Nanobody variants against a Paracoccaceae HPt domain-containing protein

The target is an HPt domain-containing protein from Paracoccaceae, possibly a single domain of it: MKRKGNEALRPVVQLRTIEPVKVQEETIAALYAQLGPKAAERLLLNAVEELANTLVAMEAAVAGNDLPGLNAAIGSLVPLARKVGLGALEGVAHDLRTCMKRGDDIAAQAVLARILRLGDRSLSKISNIEDMRG

The starting nanobody, numbered sequentially along the chain like the target: QVQLQESGGGLVQAGGSLRLSCAASGSGFRSIKTGWYRQAPGKLRELVAAISIFGRTEYADSVKGRFTISRDNAKNTVYLQMNSLKAEDTAVYYCNAFISARGRVNKYWGQGTQVTVSS

Predicted structure:
Amino acid sequence: MKRKGNEALRPVVQLRTIEPVKVQEETIAALYAQLGPKAAERLLLNAVEELANTLVAMEAAVAGNDLPGLNAAIGSLVPLARKVGLGALEGVAHDLRTCMKRGDDIAAQAVLARILRLGDRSLSKISNIEDMRG
Amino acid sequence: QVQLQESGGGLVQAGGSLRLSCAASGSGFRSIKTGWYRQAPGKLRELVAAISIFGRTEYADSVKGRFTISRDNAKNTVYLQMNSLKAEDTAVYYCNAFISARGRVNKYWGQGTQVTVSS
């Protein structure tokens, strides 16, 4: 399918993205290789649902000043992000936990806003993986 | 079971406007993500616009500033307002949605609606 040529196979580095989302291709490829297409798709659909529910819970916990609920949501988010190769989201979730331990409310609010934006875009990215299959 | 119904396509002159609708029917009306894709003859299907559960929008570069995606949760309907239409926007437009019901997400496609931009 490749238009052959010395027109270099060069990755397009997009630098305008403020909140880049990257699903690690190795993690996704390993899931498909290990589980087969149907089971991998089911796992990714489950991850989409779990991520959406977790982000909604985080938003609600913030709105209700529910610190235990927010902590629980972070605890759910980290392993989910790791499982499907969302390293940036995993990292920001750890940052939020750090800000909360330090009592740095201004930083915590900034990191939380970033988690919600990054998480929302991660939902889209995972959902779009299936477009390549069908 | 959820079904997606697209409407609003048609023939329009370049520079004109159309508004596409994607209505979801059925039980379990929580949309995780709804998007519009388009496919022109001989081309691959491409994402045009999407709106997330939180209302965040996403657009292909080729339509930014001209198209607007929005959602009416009371009607379970997602809209694509297409302004300043160009001949290159001619395609079949498909609605795609990830919808959660009873803790289970399924992916749905509409049947497509034709948009033709004449000059």

All structures and effects here are computational predictions, assessed at the binding interface and not measured.

The R30→Y variant's predicted affinity for the target decreases. The mutation replaces a flexible positive side chain in CDR1 with an aromatic one. Neither this variant nor its parent (the best design so far) can be placed reliably on the target, so no contacts explain the drop.

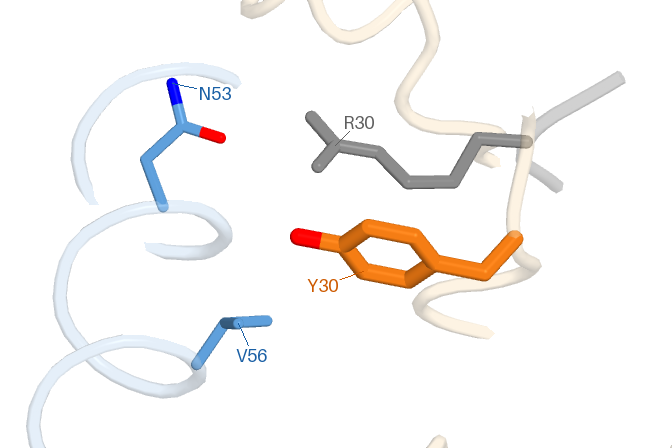
R30→Y near target N53 and V56, with the old side chain gray, the new one orange and target residues blue. Throughout, dashed lines are the polar contacts of just the one model drawn; the description keeps to bonds found in a majority of the models.

For F54→K/F98→M/S100→N, the predicted call is reduced binding. Aromatic rings go from both CDR2 and CDR3, and a CDR3 serine becomes an amide. The binding mode is still unresolved, and the three effects cannot be separated.

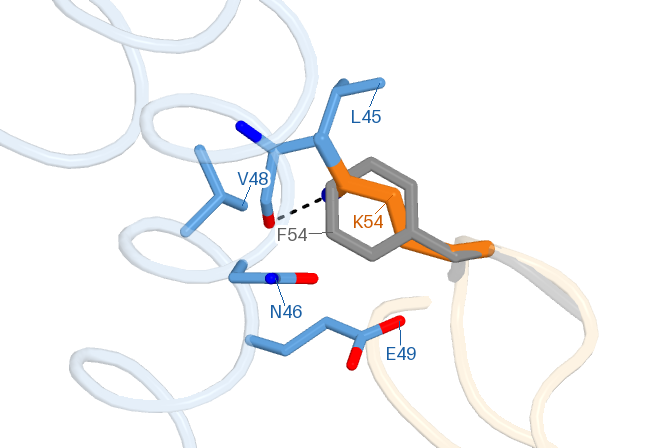
F54→K with target L45, N46, V48 and E49, the parent overlaid on the variant's pose.

Following I53→Y/E58→T/V105→N, the modelled complex is less stable. CDR2 gains a ring and loses a negative charge, while CDR3 position 105 turns polar. No dependable interface emerges.

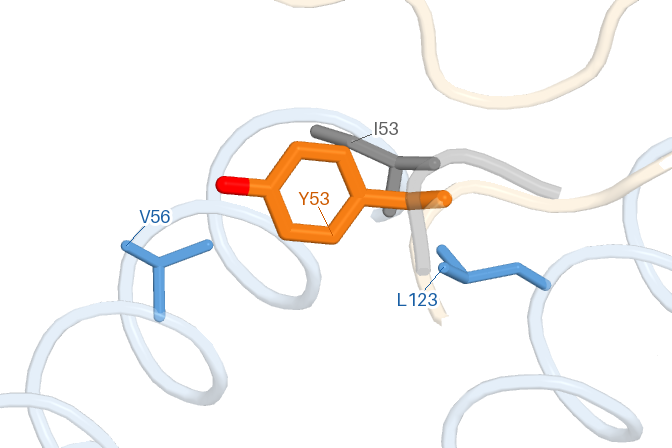
I53→Y beside target V56 and L123.

The I32→S variant's predicted affinity falls. A small hydroxyl side chain leaves CDR1 less hydrophobic surface to bury, though without a trustworthy pose that explanation is a guess.

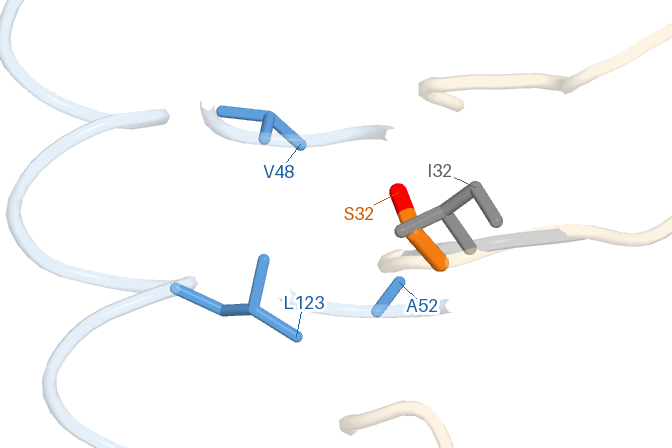
I32→S with target V48, A52 and L123.

F98→L/R104→Y/N106→Y is predicted to reduce binding. CDR3 loses one ring and a positive charge and gains two tyrosines, but its placement remains uncertain.

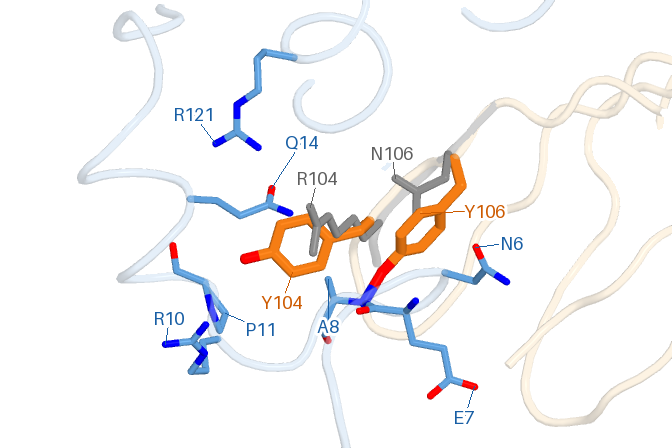
R104→Y/N106→Y near target N6, E7, R10, Q14 and R121, the parent overlaid on the variant's pose.

With I32→M/S52→A/V105→R, the computed complex is less stable. These mutations add flexibility in CDR1, remove a CDR2 hydroxyl and put a long charged side chain in CDR3. There are again no reliable contacts to interpret.

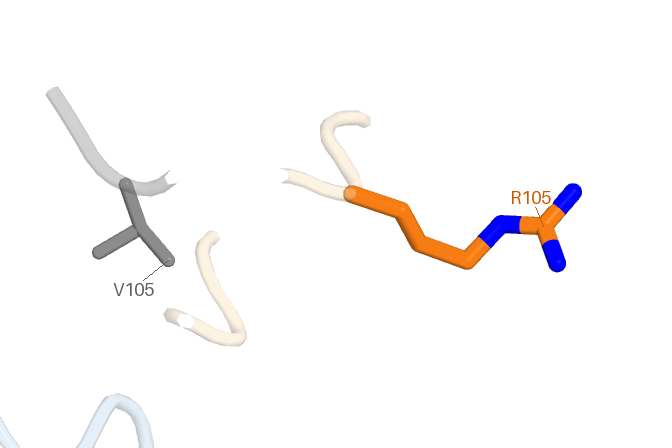
V105→R, the parent overlaid on the variant's pose, with no target residue close enough to draw.

The F98→S/S100→Y/R104→T variant's expected affinity decreases. Moving the aromatic bulk along CDR3 and shortening position 104 leaves the nanobody unsettled, so the starting sequence remains the parent.

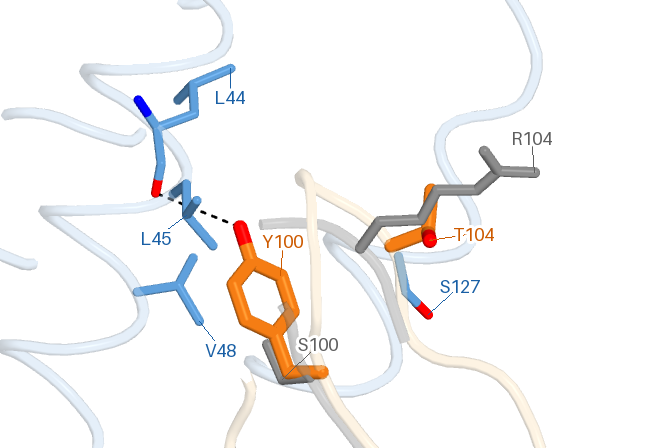
S100→Y/R104→T with target L44, L45, V48 and S127, the parent overlaid on the variant's pose.

For V105→A, the predicted call is greatly enhanced binding. A well-defined complex appears, in which CDR3 residue A105 forms a backbone-to-backbone hydrogen bond with target L45 and rests against target V48. Trimming the branched valine to a methyl group plausibly lets the loop lie close to this helix, which would also fit the lack of help from asparagine or arginine in the earlier combinations. This variant becomes the parent.

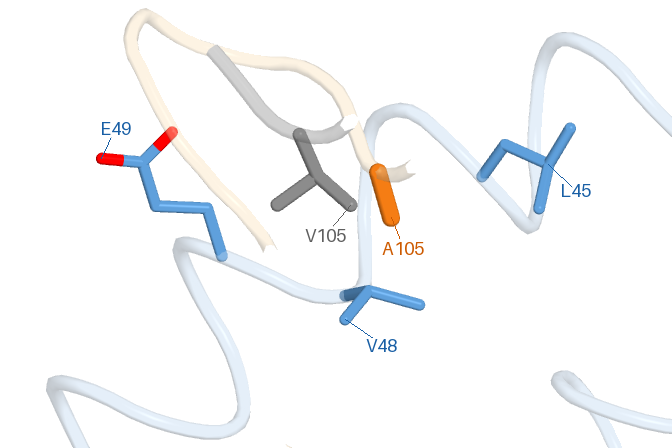
V105→A beside target L45, V48 and E49.

Following R104→T, the modelled complex is more stable. The CDR3 arginine only grazes target L45, N46 and E49, forming no salt bridge, whereas T104 hydrogen-bonds to E49 through its backbone. The shorter side chain may help the loop settle once A105 is present. The mutation is carried forward.

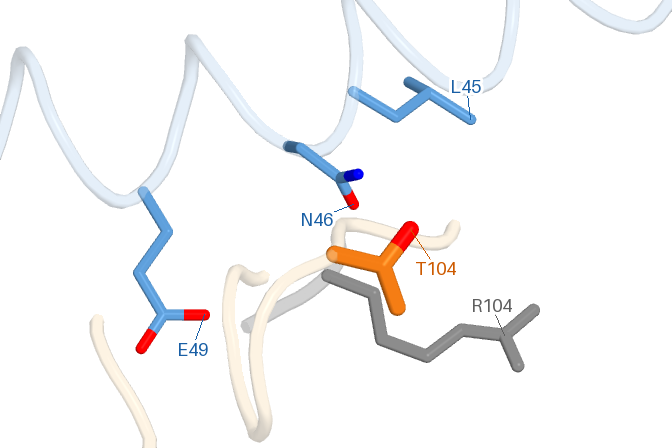
R104→T with target L45, N46 and E49.

The S52→G/F98→Y/S100→T variant's predicted affinity drops sharply. In CDR2, glycine cannot keep the serine's hydrogen bond to target D120. Binder R56 also loses its salt bridge to D120 and its bond to target S124, although new backbone bonds to D120 form. In CDR3, Y98 and A105 both lose target V48, and T100 scarcely reaches target E49. Both loops are disturbed, so no single mutation can be blamed.

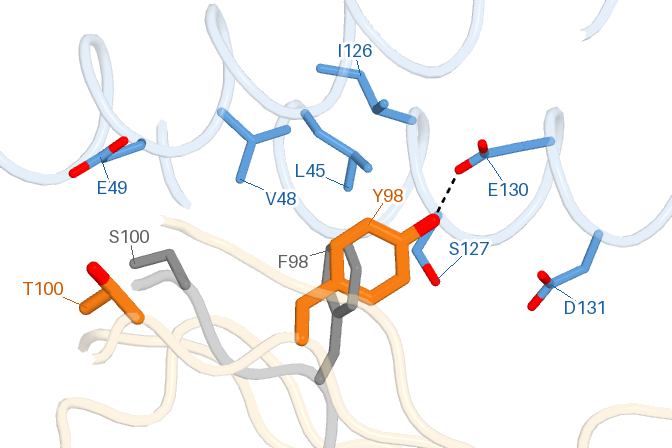
F98→Y/S100→T among target L45, V48, E49, S127 and E130.

R30→L/I32→R/S100→Q is predicted to weaken binding greatly. In the parent, R30 hydrogen-bonds to target N53 and touches V56, I32 lies against target V48 and L123, and S100 against target E49. The variant has no reliable pose. Putting a charge on the hydrophobic patch under position 32 is one likely cause, though it is not tested alone.

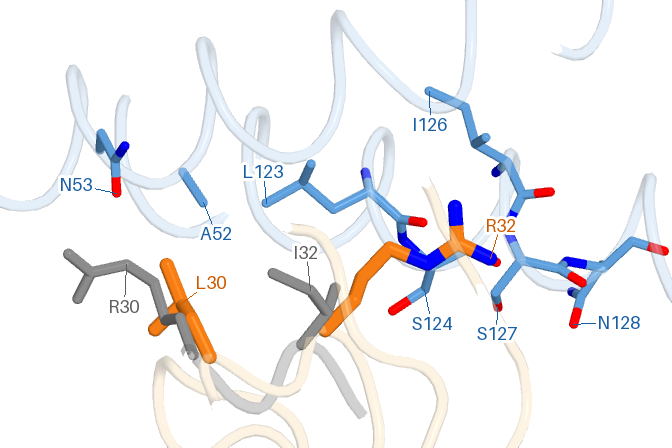
R30→L/I32→R near target A52, N53, L123 and S127, the variant overlaid on the parent's pose.

After F98→S/A101→G/R102→L, the computed complex is less stable. The F98 ring covers target L45, V48 and S127, while serine only brushes S127. G101 gains a backbone hydrogen bond to target E49 and L102 keeps the arginine's. Elsewhere, new polar contacts form with target N46 and E130, but several hydrophobic contacts from CDR1 and CDR2 go. The lost nonpolar burial probably outweighs the gains.

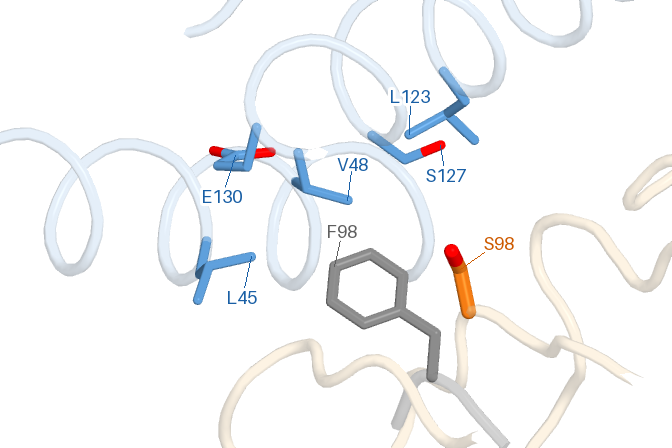
F98→S with target L45, V48, L123, S127 and E130.

The K33→V/F54→L/R56→S variant's predicted affinity increases. The pose shifts, and in CDR1, V33 sits against target L123 and S124 where lysine made only glancing contacts. In CDR2, L54 gives up target L55 and V56 but keeps L116 and the backbone bond to D120. S56 trades the arginine's salt bridge with target D120 and bond to S124 for side-chain and backbone hydrogen bonds to D120, plus contact with target R121. Smaller side chains may let the loops sit closer to the helix, though the credit cannot be divided. All three pass into the parent.

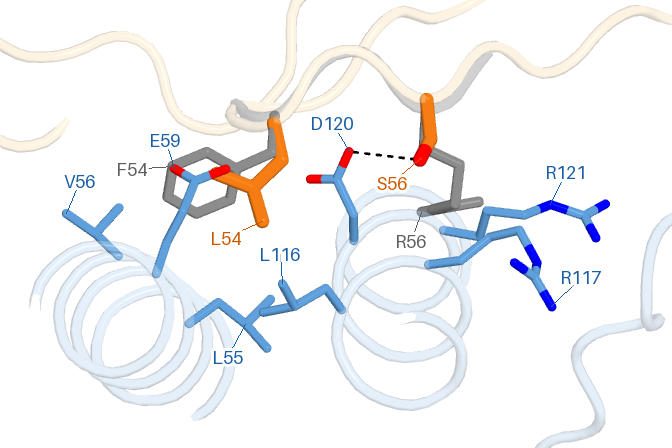
F54→L/R56→S with target L55, V56, L116, D120 and R121, the parent overlaid on the variant's pose.

For I53→N, the predicted call is much weaker binding. The CDR2 isoleucine spans target V56 and L123. Asparagine keeps the backbone bond to target D120 but loses both hydrophobic contacts, and binder I32 comes off L123 too. Since the sizes are similar, nonpolar character seems to be what matters here.

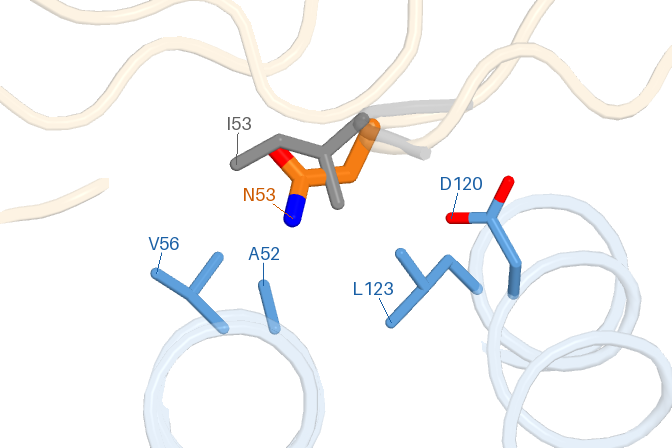
I53→N among target A52, V56, D120 and L123.

Following F98→L, the modelled complex is about equally stable. Leucine covers target L45 and V48 just as phenylalanine does, and binder A105 gains a backbone bond to target E49. This patch appears to need a sizeable hydrophobic group, not necessarily a ring. The parent keeps F98.

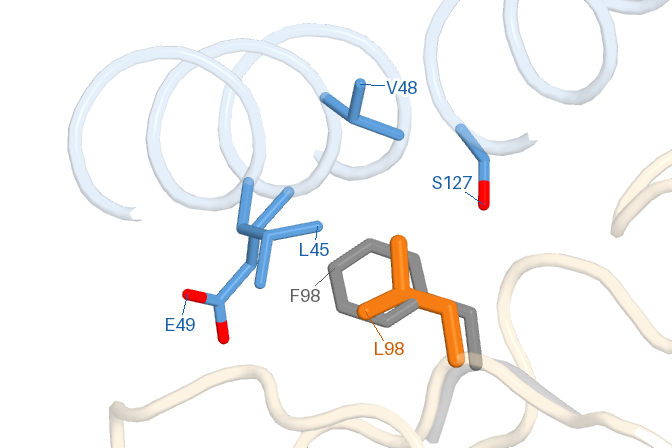
F98→L with target L45, V48, E49 and S127.

The S56→K variant's predicted affinity decreases greatly. The serine's two hydrogen bonds to target D120 give way to a model with no dependable pose. Arginine did pair with D120 from this position before the shift, so positive charge is not ruled out in itself. The present arrangement may leave no room for a long cation near target R117 and R121.

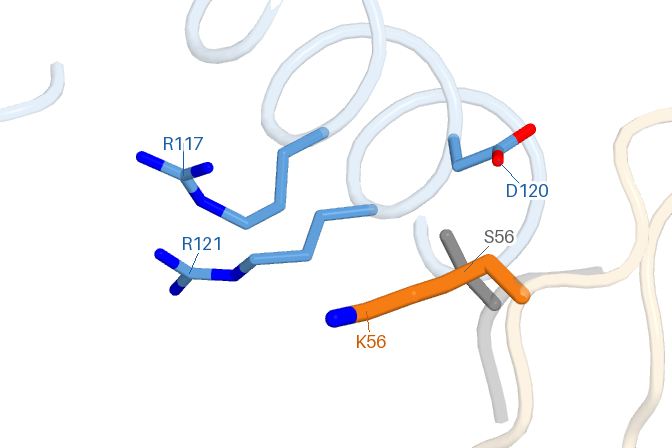
S56→K beside target R117, D120 and R121.

E58→M/S100→T/T104→L is predicted to reduce binding greatly. The nanobody adopts a different pose. CDR2 residue E58 loses its salt bridge with target R121, and the methionine lies against target A57 and A60 instead. T100 meets target L45 in place of the serine's hydrogen bond to E49, and L104 has no consistent partner, where threonine lightly touched E49. Losing two polar anchors together may explain the move.

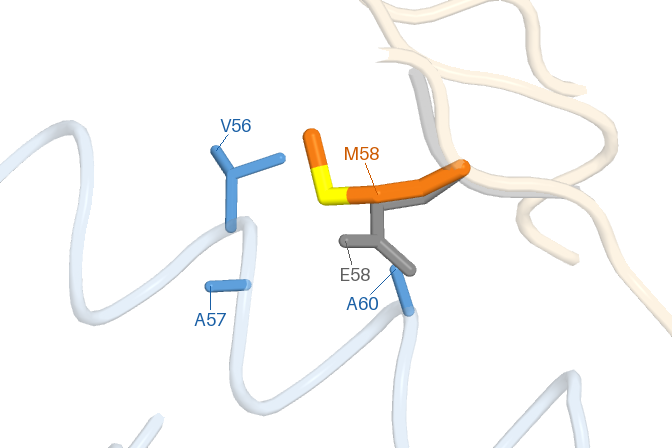
E58→M near target V56, A57 and A60, the parent overlaid on the variant's pose.

With A50→L, the computed stability of the complex is about unchanged. In CDR2, leucine makes fuller contact with target S124, which alanine only skims. Binder I32, V33 and Y37 gain contacts while S52, S56 and F98 lose some, so the changes seem to cancel. The parent keeps A50.

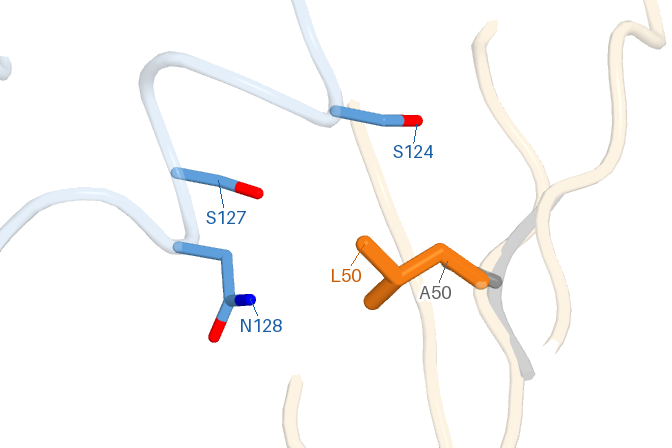
A50→L with target S124, S127 and N128.

The best design overall carries K33→V/F54→L/R56→S/R104→T/V105→A. It has a confidently modelled interface and far better predicted binding than the start.

Its sequence: QVQLQESGGGLVQAGGSLRLSCAASGSGFRSIVTGWYRQAPGKLRELVAAISILGSTEYADSVKGRFTISRDNAKNTVYLQMNSLKAEDTAVYYCNAFISARGTANKYWGQGTQVTVSS

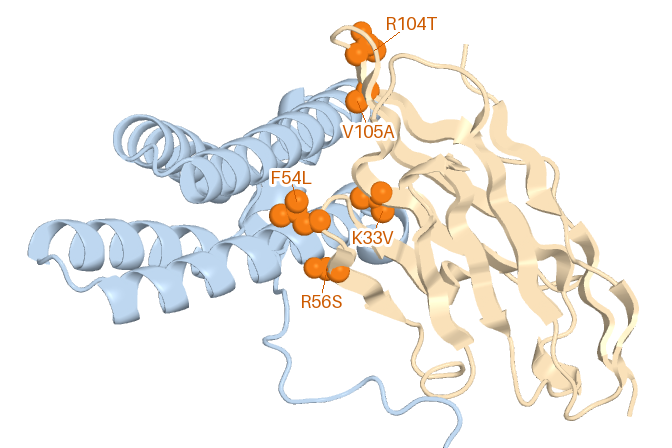
The final complex, with the target pale blue, the binder pale orange and side chains that differ from the start as orange spheres.

The predictions favor a binder that covers the target's hydrophobic helical surface and secures the polar residues around it. Binder I32, V33 and I53 converge on target L123, with I32 also reaching A52 and I53 reaching V56, so these positions are best kept nonpolar. Binder L54 covers target L116, and either phenylalanine or leucine at 98 covers target L45 and V48.

Target D120 is the main polar anchor, held by the backbone of binder residues 53 to 56 and the S56 hydroxyl, with S52 bonding to its backbone. Around it, the models pair binder E58 with target R121, S100 with target E49, R30 with target N53, N106 with target R42 and framework Y37 with target N128. In CDR3 they favor compact residues, threonine at 104 and above all alanine at 105.

The clearest things to avoid are a polar residue at 53 and lysine at 56 in this pose. Combinations that put a charge at 32, shrink 98 to serine, or remove S52, E58 or S100 also fare worse, and extra bulk at 50 brings no predicted gain.